# Editing a nanobody against a Crp/Fnr family regulator

The surface this nanobody covers is built largely from beta strands and adjoining loops, with a hydrophobic patch bordered by charged side chains. It belongs to the target, a Crp/Fnr family transcriptional regulator from Bacillaceae. All structures and binding effects here are computed rather than measured, so they may be mistaken.

Target sequence: MTATVLKMTNEKVVNTHIFSKDSINILKQKMSTIHVRSGDYLYYEGDSIDKIYYILVGSINLYKSTEDGKILTLNYFEADDMFGDCTSSSKRGSMENAKAIEDSVVGVIDKHDIEILLWENRNFSMEFTKWVSFSQQLTQTKLRDLMFFGKNGALASVLIRMTNTYGIQEGDMWRITKKFTHDEISSFIGTPRETVTRMLNQLKKDGIIQYEKGYLTVYNLNSLRQICRCDDCPLQVCRL

Starting nanobody: EVQLVESGGGLVQAGGSLRLSCVASGITSSLNRAAWYRQPPGNERDWVATIAGDSTFFADSVKGRFTVSRDNAKNTLYLQMNSLEPEDTATYYCWDSDRKIWGQGTLVTVSS

Structure prediction before any mutation:
């Protein structure tokens, strides 16, 4: 049995996989819910957070922007992903914007309720600690991917992460089941859209990928791994 | 191919009850993440209720009056609406979050 690579057509990669079903149920009992329309913000950079957010339905994009509107997507979260900040000692506020990509229903758990769970439930505390650790590892690996192997390596790493997150294996190839525009892809690596378009066209010409109507197909995953010198990190870390 | 069809809407007096159904056709697995929305006349669509796995969630305006359930054998989502108020008048839509599809809606009118 292959323990390092698990890929099933209908299994989701979510950052809450470390929590037991009982712990998830406890979180769901403590959350209040809000609805955020597509294109609206859960919060802006600088806002006071002191909350954990659990996505029940929809998708949230966590990103930073420059004054001139350039965007770097930090996290692209979907249903059953969790994020937020309830442990900061700083009064600076959020380090990123949280924008709904589609109509979303988000559970909100206040800092106080999280603190009570951490005190009262040892299993939850261990799971929460592991959740923080995986989140930190995801950030570190994304930083490496952006910095070490040039723009081609950064794009290759994002395509691998998309494959790990949304890919369905069909024979020797992978079909990514979610649409991504060139603008969205450019925001994952902080590169102008025109540069991403050129790089994607080169990968198509080389027979490594196909891109049709917003859907990617990966014909040669190993070529992408060689471009960014992929280390075969755990699936929950090597995600989009 | 995959379609959601809502039914059970109609005219009801304030304080009454209605049960809406949303039947999914053309699917090979159950409705796991699904929701009810409503659009009052002349207004934007509002979230009403969500079922996700075994958990249910409700907008504050309907909490305690509405319940949501699912029958996996029939691929059907239900919205039980009790203690209806005129403000509940709207077209009610079913949403399958995993498949990203809407139903066509069923009109509920609550008369005072």

Numbering runs sequentially along each chain and follows no antibody scheme. In the starting model, binder Trp47 rests on target His35 and Val105, and binder Phe57 on Thr33 and Leu56. Binder framework residues 44 to 46 hold target Arg37, while binder Arg33 and Lys100 form salt bridges with Asp80 and Glu102, respectively.

Each candidate is made from, and compared with, the best design so far, called the parent.

## Candidate 1

Binder Phe58, in CDR2, only grazes target Thr33. What does p.Phe58Leu do?

Prediction: The edit is harmless, scoring about level with the parent, and is not kept. Leu58 makes no lasting target contact, which suggests that this position contributes little.

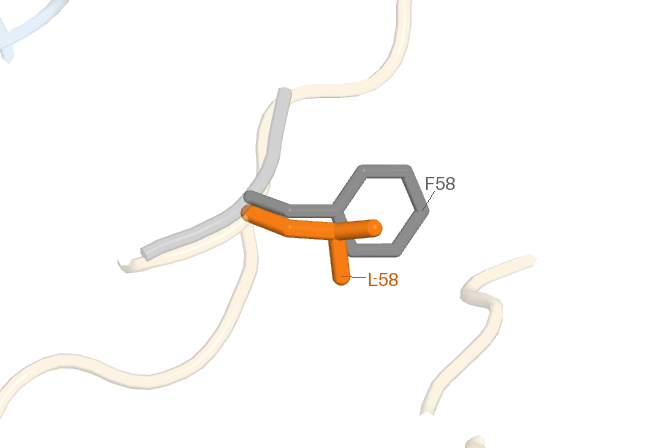
Close-up of p.Phe58Leu, with the old side chain gray and the new one orange; target residues, otherwise blue, are too distant to be drawn. The close-ups each come from a single predicted structure, whose polar contacts are dashed; the text counts only contacts that most of the models share.

## Candidate 2

In CDR3, binder Lys100 lies against target Glu102 and forms a salt bridge with it. How does p.Lys100Arg compare?

Prediction: The two score about the same, so Lys100 stays. Arg100 pairs with target Glu78 as well as Glu102, but also approaches positively charged Lys178. The added attraction and repulsion may cancel.

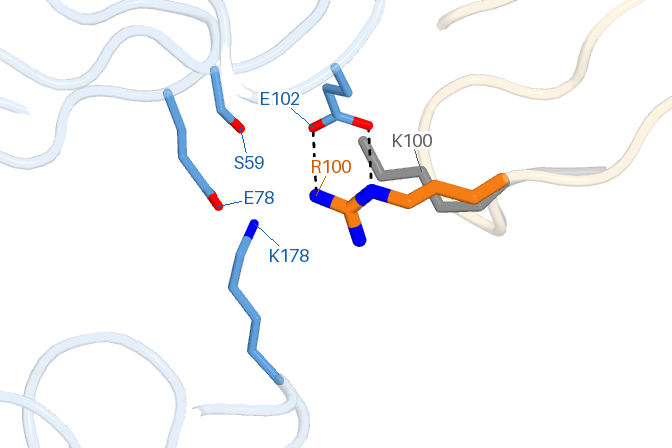
The p.Lys100Arg edit with target Ser59, Glu78, Glu102 and Lys178.

## Candidate 3

The ring of binder Phe57, in CDR2, covers target Thr33 and Leu56. What follows from p.Phe57Asp?

Prediction: This candidate scores below the parent and is set aside. It cannot be placed reliably on the target. A short, charged side chain is probably a poor replacement for a ring lying against leucine.

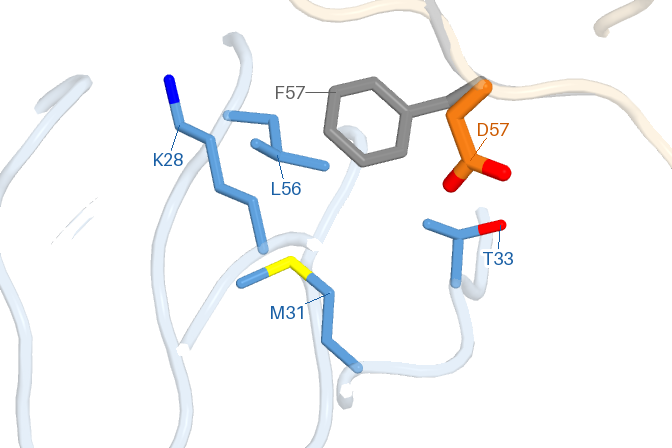
The p.Phe57Asp edit, laid onto the parent's pose, with target Lys28, Met31, Thr33 and Leu56.

## Candidate 4

Binder Ser97, in CDR3, makes only glancing contact with target Val57 and Gly58. What is the effect of p.Ser97Tyr?

Prediction: Tyrosine is helpful and is carried forward. It packs against Val57, and the binder shifts. Binder Tyr37 gains a hydrogen bond to target Asp103, and binder Phe57 reaches Val105. Binder Arg33 loses its contacts with target Leu56 and Ala79 but also escapes the like charge of Lys12. The benefit may come as much from this repositioning as from the ring itself.

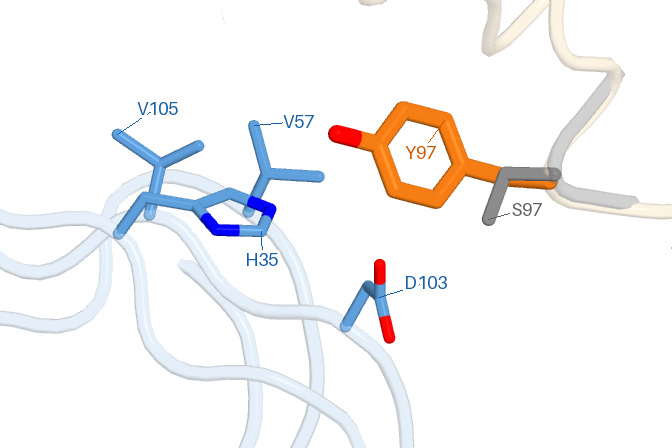
The p.Ser97Tyr edit, with the parent laid onto the candidate's pose, beside target His35, Val57, Asp103 and Val105.

## Candidate 5

Binder Arg33, in CDR1, now forms a salt bridge with target Glu102. How does p.Arg33Asn fare?

Prediction: It scores above the parent and replaces it. Asn33 has no stable partner, but binder Thr50 now meets target Val105, and the salt bridge from binder Asp46 to Arg37 returns. Removing the long arginine may let the rest of the interface settle.

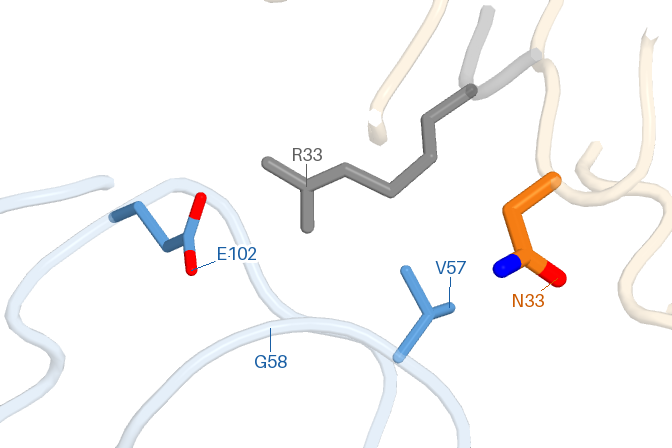
The p.Arg33Asn edit with target Val57, Gly58 and Glu102.

## Candidate 6

Binder Tyr97 rests on target Val57. What happens with p.Tyr97Arg?

Prediction: The edit is very harmful, and Tyr97 stays. No dependable pose emerges, so the cause is uncertain. A flexible, positively charged side chain may suit the spot beside Val57 poorly.

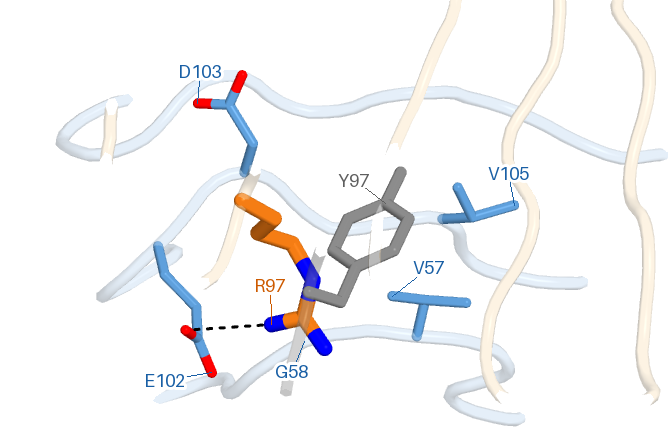
The p.Tyr97Arg edit with target Val57, Gly58, Glu102, Asp103 and Val105.

## Candidate 7

The binder's Tyr97 ring, lying on target Val57, carries a hydroxyl group. What does removing it with p.Tyr97Phe do?

Prediction: The candidate scores far below the parent and is dropped. Phe97 still touches Val57, so the contacts do not explain the loss. The hydroxyl appears to matter, although no partner for it is evident.

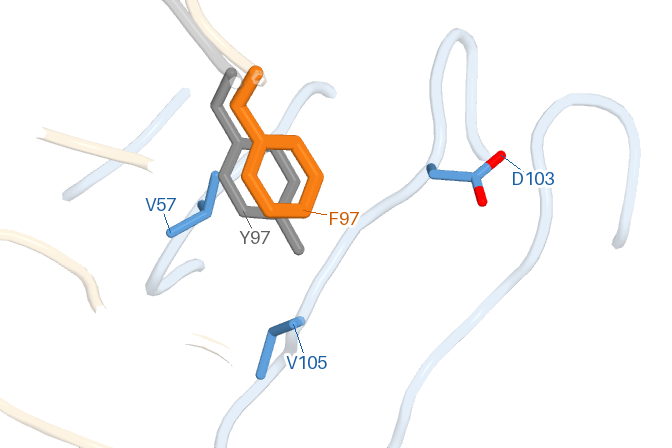
The p.Tyr97Phe edit with target Val57, Asp103 and Val105.

## Candidate 8

In the binder's CDR2, Thr50 touches target Val105, Ala52 brushes Leu56 and Val57, and Phe57 covers Thr33, Leu56 and Val105. What comes of p.Thr50Ile/p.Ala52Leu/p.Phe57Met?

Prediction: Together the edits are harmful, and the parent stands. Ile50 contacts target His35 and Val105, and Leu52 contacts Leu56, Val57 and Val105. Met57 lies on target Thr33 and Ile34, while binder Trp47 loses Val105. The larger side chains may displace existing packing, or the lost ring may matter, but no single edit can be blamed.

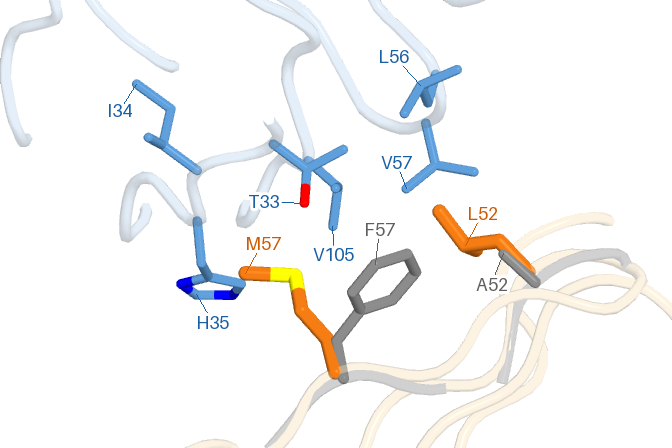
The p.Ala52Leu/p.Phe57Met edits, with the parent laid onto the candidate's pose, beside target Thr33, Ile34, His35, Leu56, Val57 and Val105.

## Candidate 9

Binder Ala52 skims target Leu56 and Val57, Phe57 lies across Thr33, Leu56 and Val105, and Tyr97 meets Val57. How does p.Ala52Val/p.Phe57Tyr/p.Tyr97Gly compare?

Prediction: It scores far below the parent, and none of the edits is kept. The model finds no trustworthy placement. Glycine removes the side chain at 97 and may loosen CDR3, though its effect cannot be separated from the other two.

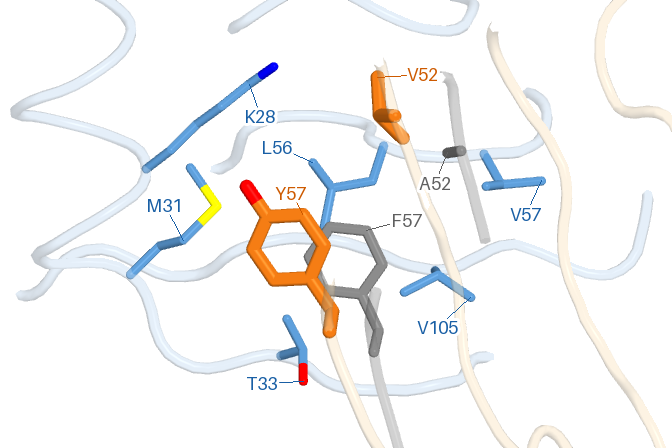
The p.Ala52Val/p.Phe57Tyr edits with target Lys28, Met31, Thr33, Leu56, Val57 and Val105.

## Candidate 10

Binder Thr50 and Phe57 share target Val105, with Phe57 also on Thr33 and Leu56, and binder Tyr97 on Val57. What does p.Thr50Val/p.Phe57Tyr/p.Tyr97His do?

Prediction: This combination is strongly harmful, leaving the parent in place. Its pose is too uncertain to read contacts from. Histidine may be a poor substitute for Tyr97, but the three edits are again confounded.

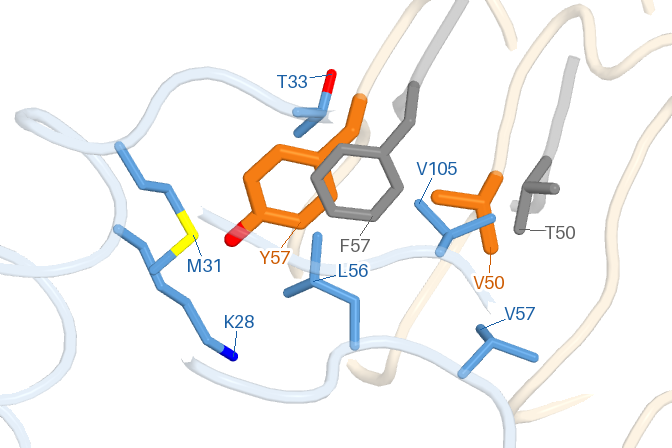
The p.Thr50Val/p.Phe57Tyr edits with target Lys28, Met31, Thr33, Leu56, Val57 and Val105.

## Candidate 11

Binder Phe57 sits against target Thr33, Leu56 and Val105. What is the effect of p.Phe57Tyr alone?

Prediction: The edit is helpful, and this candidate becomes the parent. Tyr57 touches the same residues, so the contacts leave the gain unexplained. The losses in candidates 9 and 10 therefore probably arise from their other edits or from the combinations.

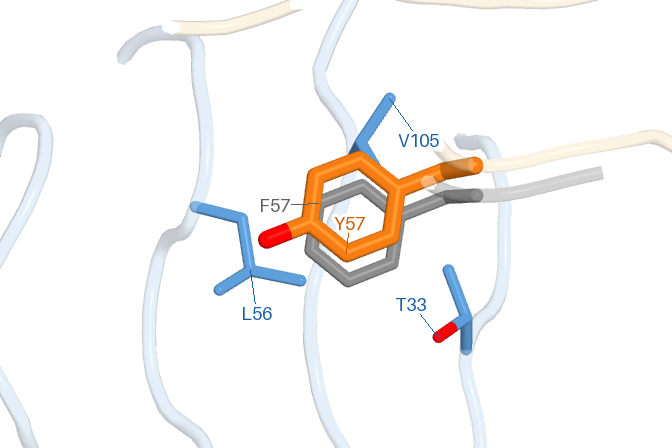
The p.Phe57Tyr edit with target Thr33, Leu56 and Val105.

## Candidate 12

Binder Tyr57 now covers target Thr33, Leu56 and Val105. How does p.Tyr57Met fare?

Prediction: Methionine scores far below tyrosine and is not adopted. It reaches the same residues, but the binder moves and its Asp46 loses the salt bridge to target Arg37. A flat, rigid ring may steady the pose in a way that a flexible chain cannot.

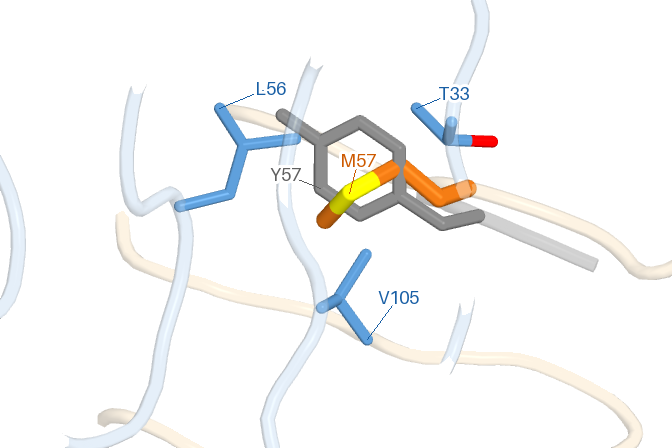
The p.Tyr57Met edit with target Thr33, Leu56 and Val105.

## Candidate 13

Binder Tyr97 still leans on target Val57. What does p.Tyr97Arg do in a parent carrying Tyr57?

Prediction: It is very harmful here too, and the parent is retained. Arg97 touches Val57 and pairs with target Glu102, while binder Lys100 loses its own bridge to that residue. Binder Tyr57 trades target Thr33 for Val57. Arginine may simply compete with Lys100 while disturbing the packing nearby.

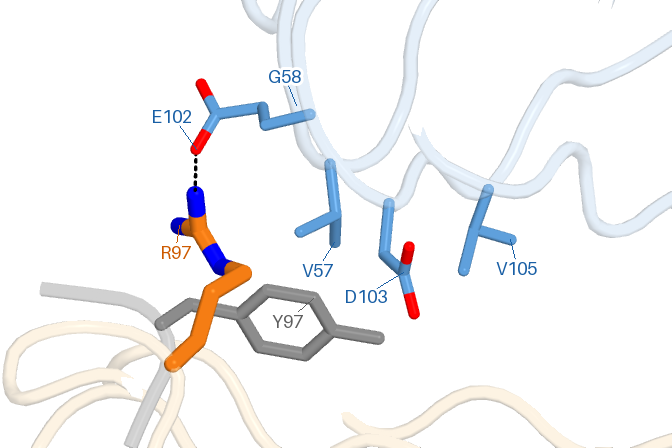
The p.Tyr97Arg edit beside target Val57, Gly58, Glu102, Asp103 and Val105.

## Candidate 14

Binder Thr50 contacts target Val105, Tyr57 spans Thr33, Leu56 and Val105, and Tyr97 touches Val57. What comes of p.Thr50Asn/p.Tyr57Phe/p.Tyr97Asp?

Prediction: The candidate scores above the parent, and all three edits are kept. In a shifted pose, Asn50 rests on target Val57, and Phe57 on Lys28, Met31, Thr33 and Leu56. Asp97 touches Val57 and hydrogen-bonds to the backbone of target Gly58, despite the like charge of Glu102 nearby.

Binder Asn33 gains a hydrogen bond to target Asp80. Target Lys28 gains a backbone hydrogen bond with binder Ala52 and packing from Ser55, while binder Tyr37 loses its contacts with His35. The new polar bonds plausibly outweigh the costs, but the credit belongs to the edits as a set.

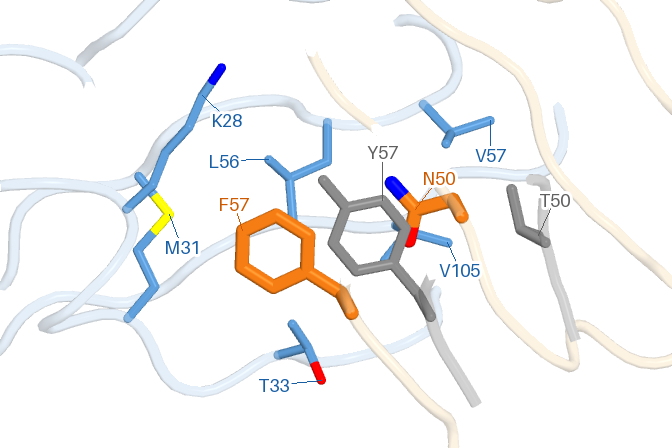
The p.Thr50Asn/p.Tyr57Phe edits with target Lys28, Met31, Thr33, Leu56, Val57 and Val105.

## The resulting design

Candidate 14 is the best design overall. It scores far above the start, and its interface is modelled with confidence. With position 57 back to phenylalanine, the net change is p.Arg33Asn/p.Thr50Asn/p.Ser97Asp.

Final nanobody: EVQLVESGGGLVQAGGSLRLSCVASGITSSLNNAAWYRQPPGNERDWVANIAGDSTFFADSVKGRFTVSRDNAKNTLYLQMNSLEPEDTATYYCWDDDRKIWGQGTLVTVSS

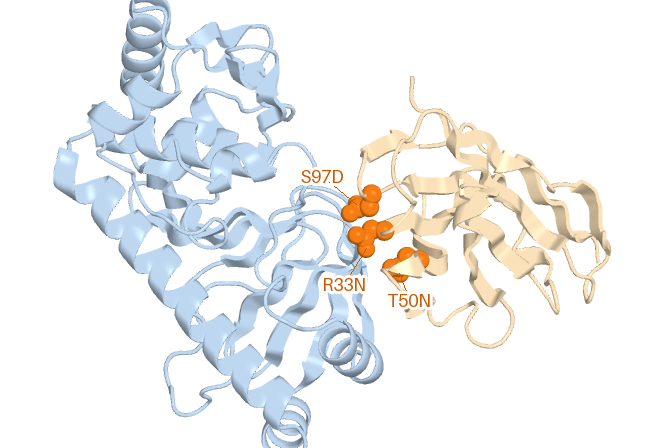
The whole final complex, with the target pale blue, the binder pale orange and side chains that differ from the start as orange spheres.

## What this target wants from a binder

The predictions favor an aromatic ring at binder position 57, over target Thr33 and Leu56. Tyrosine leads in the direct comparison, and phenylalanine serves in the final pose. At binder position 33, they favor the smaller, neutral asparagine over arginine.

Binder position 97, beside target Val57, is selective, and hydrophobic contact alone seems insufficient. The favored options are tyrosine, or aspartate bonded to the Gly58 backbone when accompanied by binder Asn50 and Phe57.

The modelled interface also uses the binder's framework: residues 44 to 46, with their two acidic side chains, hold target Arg37, Trp47 covers His35 and Val105, and Tyr37 bonds to Asp103. These are never edited, so their value is inferred from contacts alone. At binder position 100, lysine or arginine pairs with target Glu102.

The predictions argue against aspartate or methionine at 57 and against arginine or phenylalanine at 97. Glycine or histidine at 97 and more hydrophobic side chains at 50 and 52 also warrant caution, though they appear only in combined edits.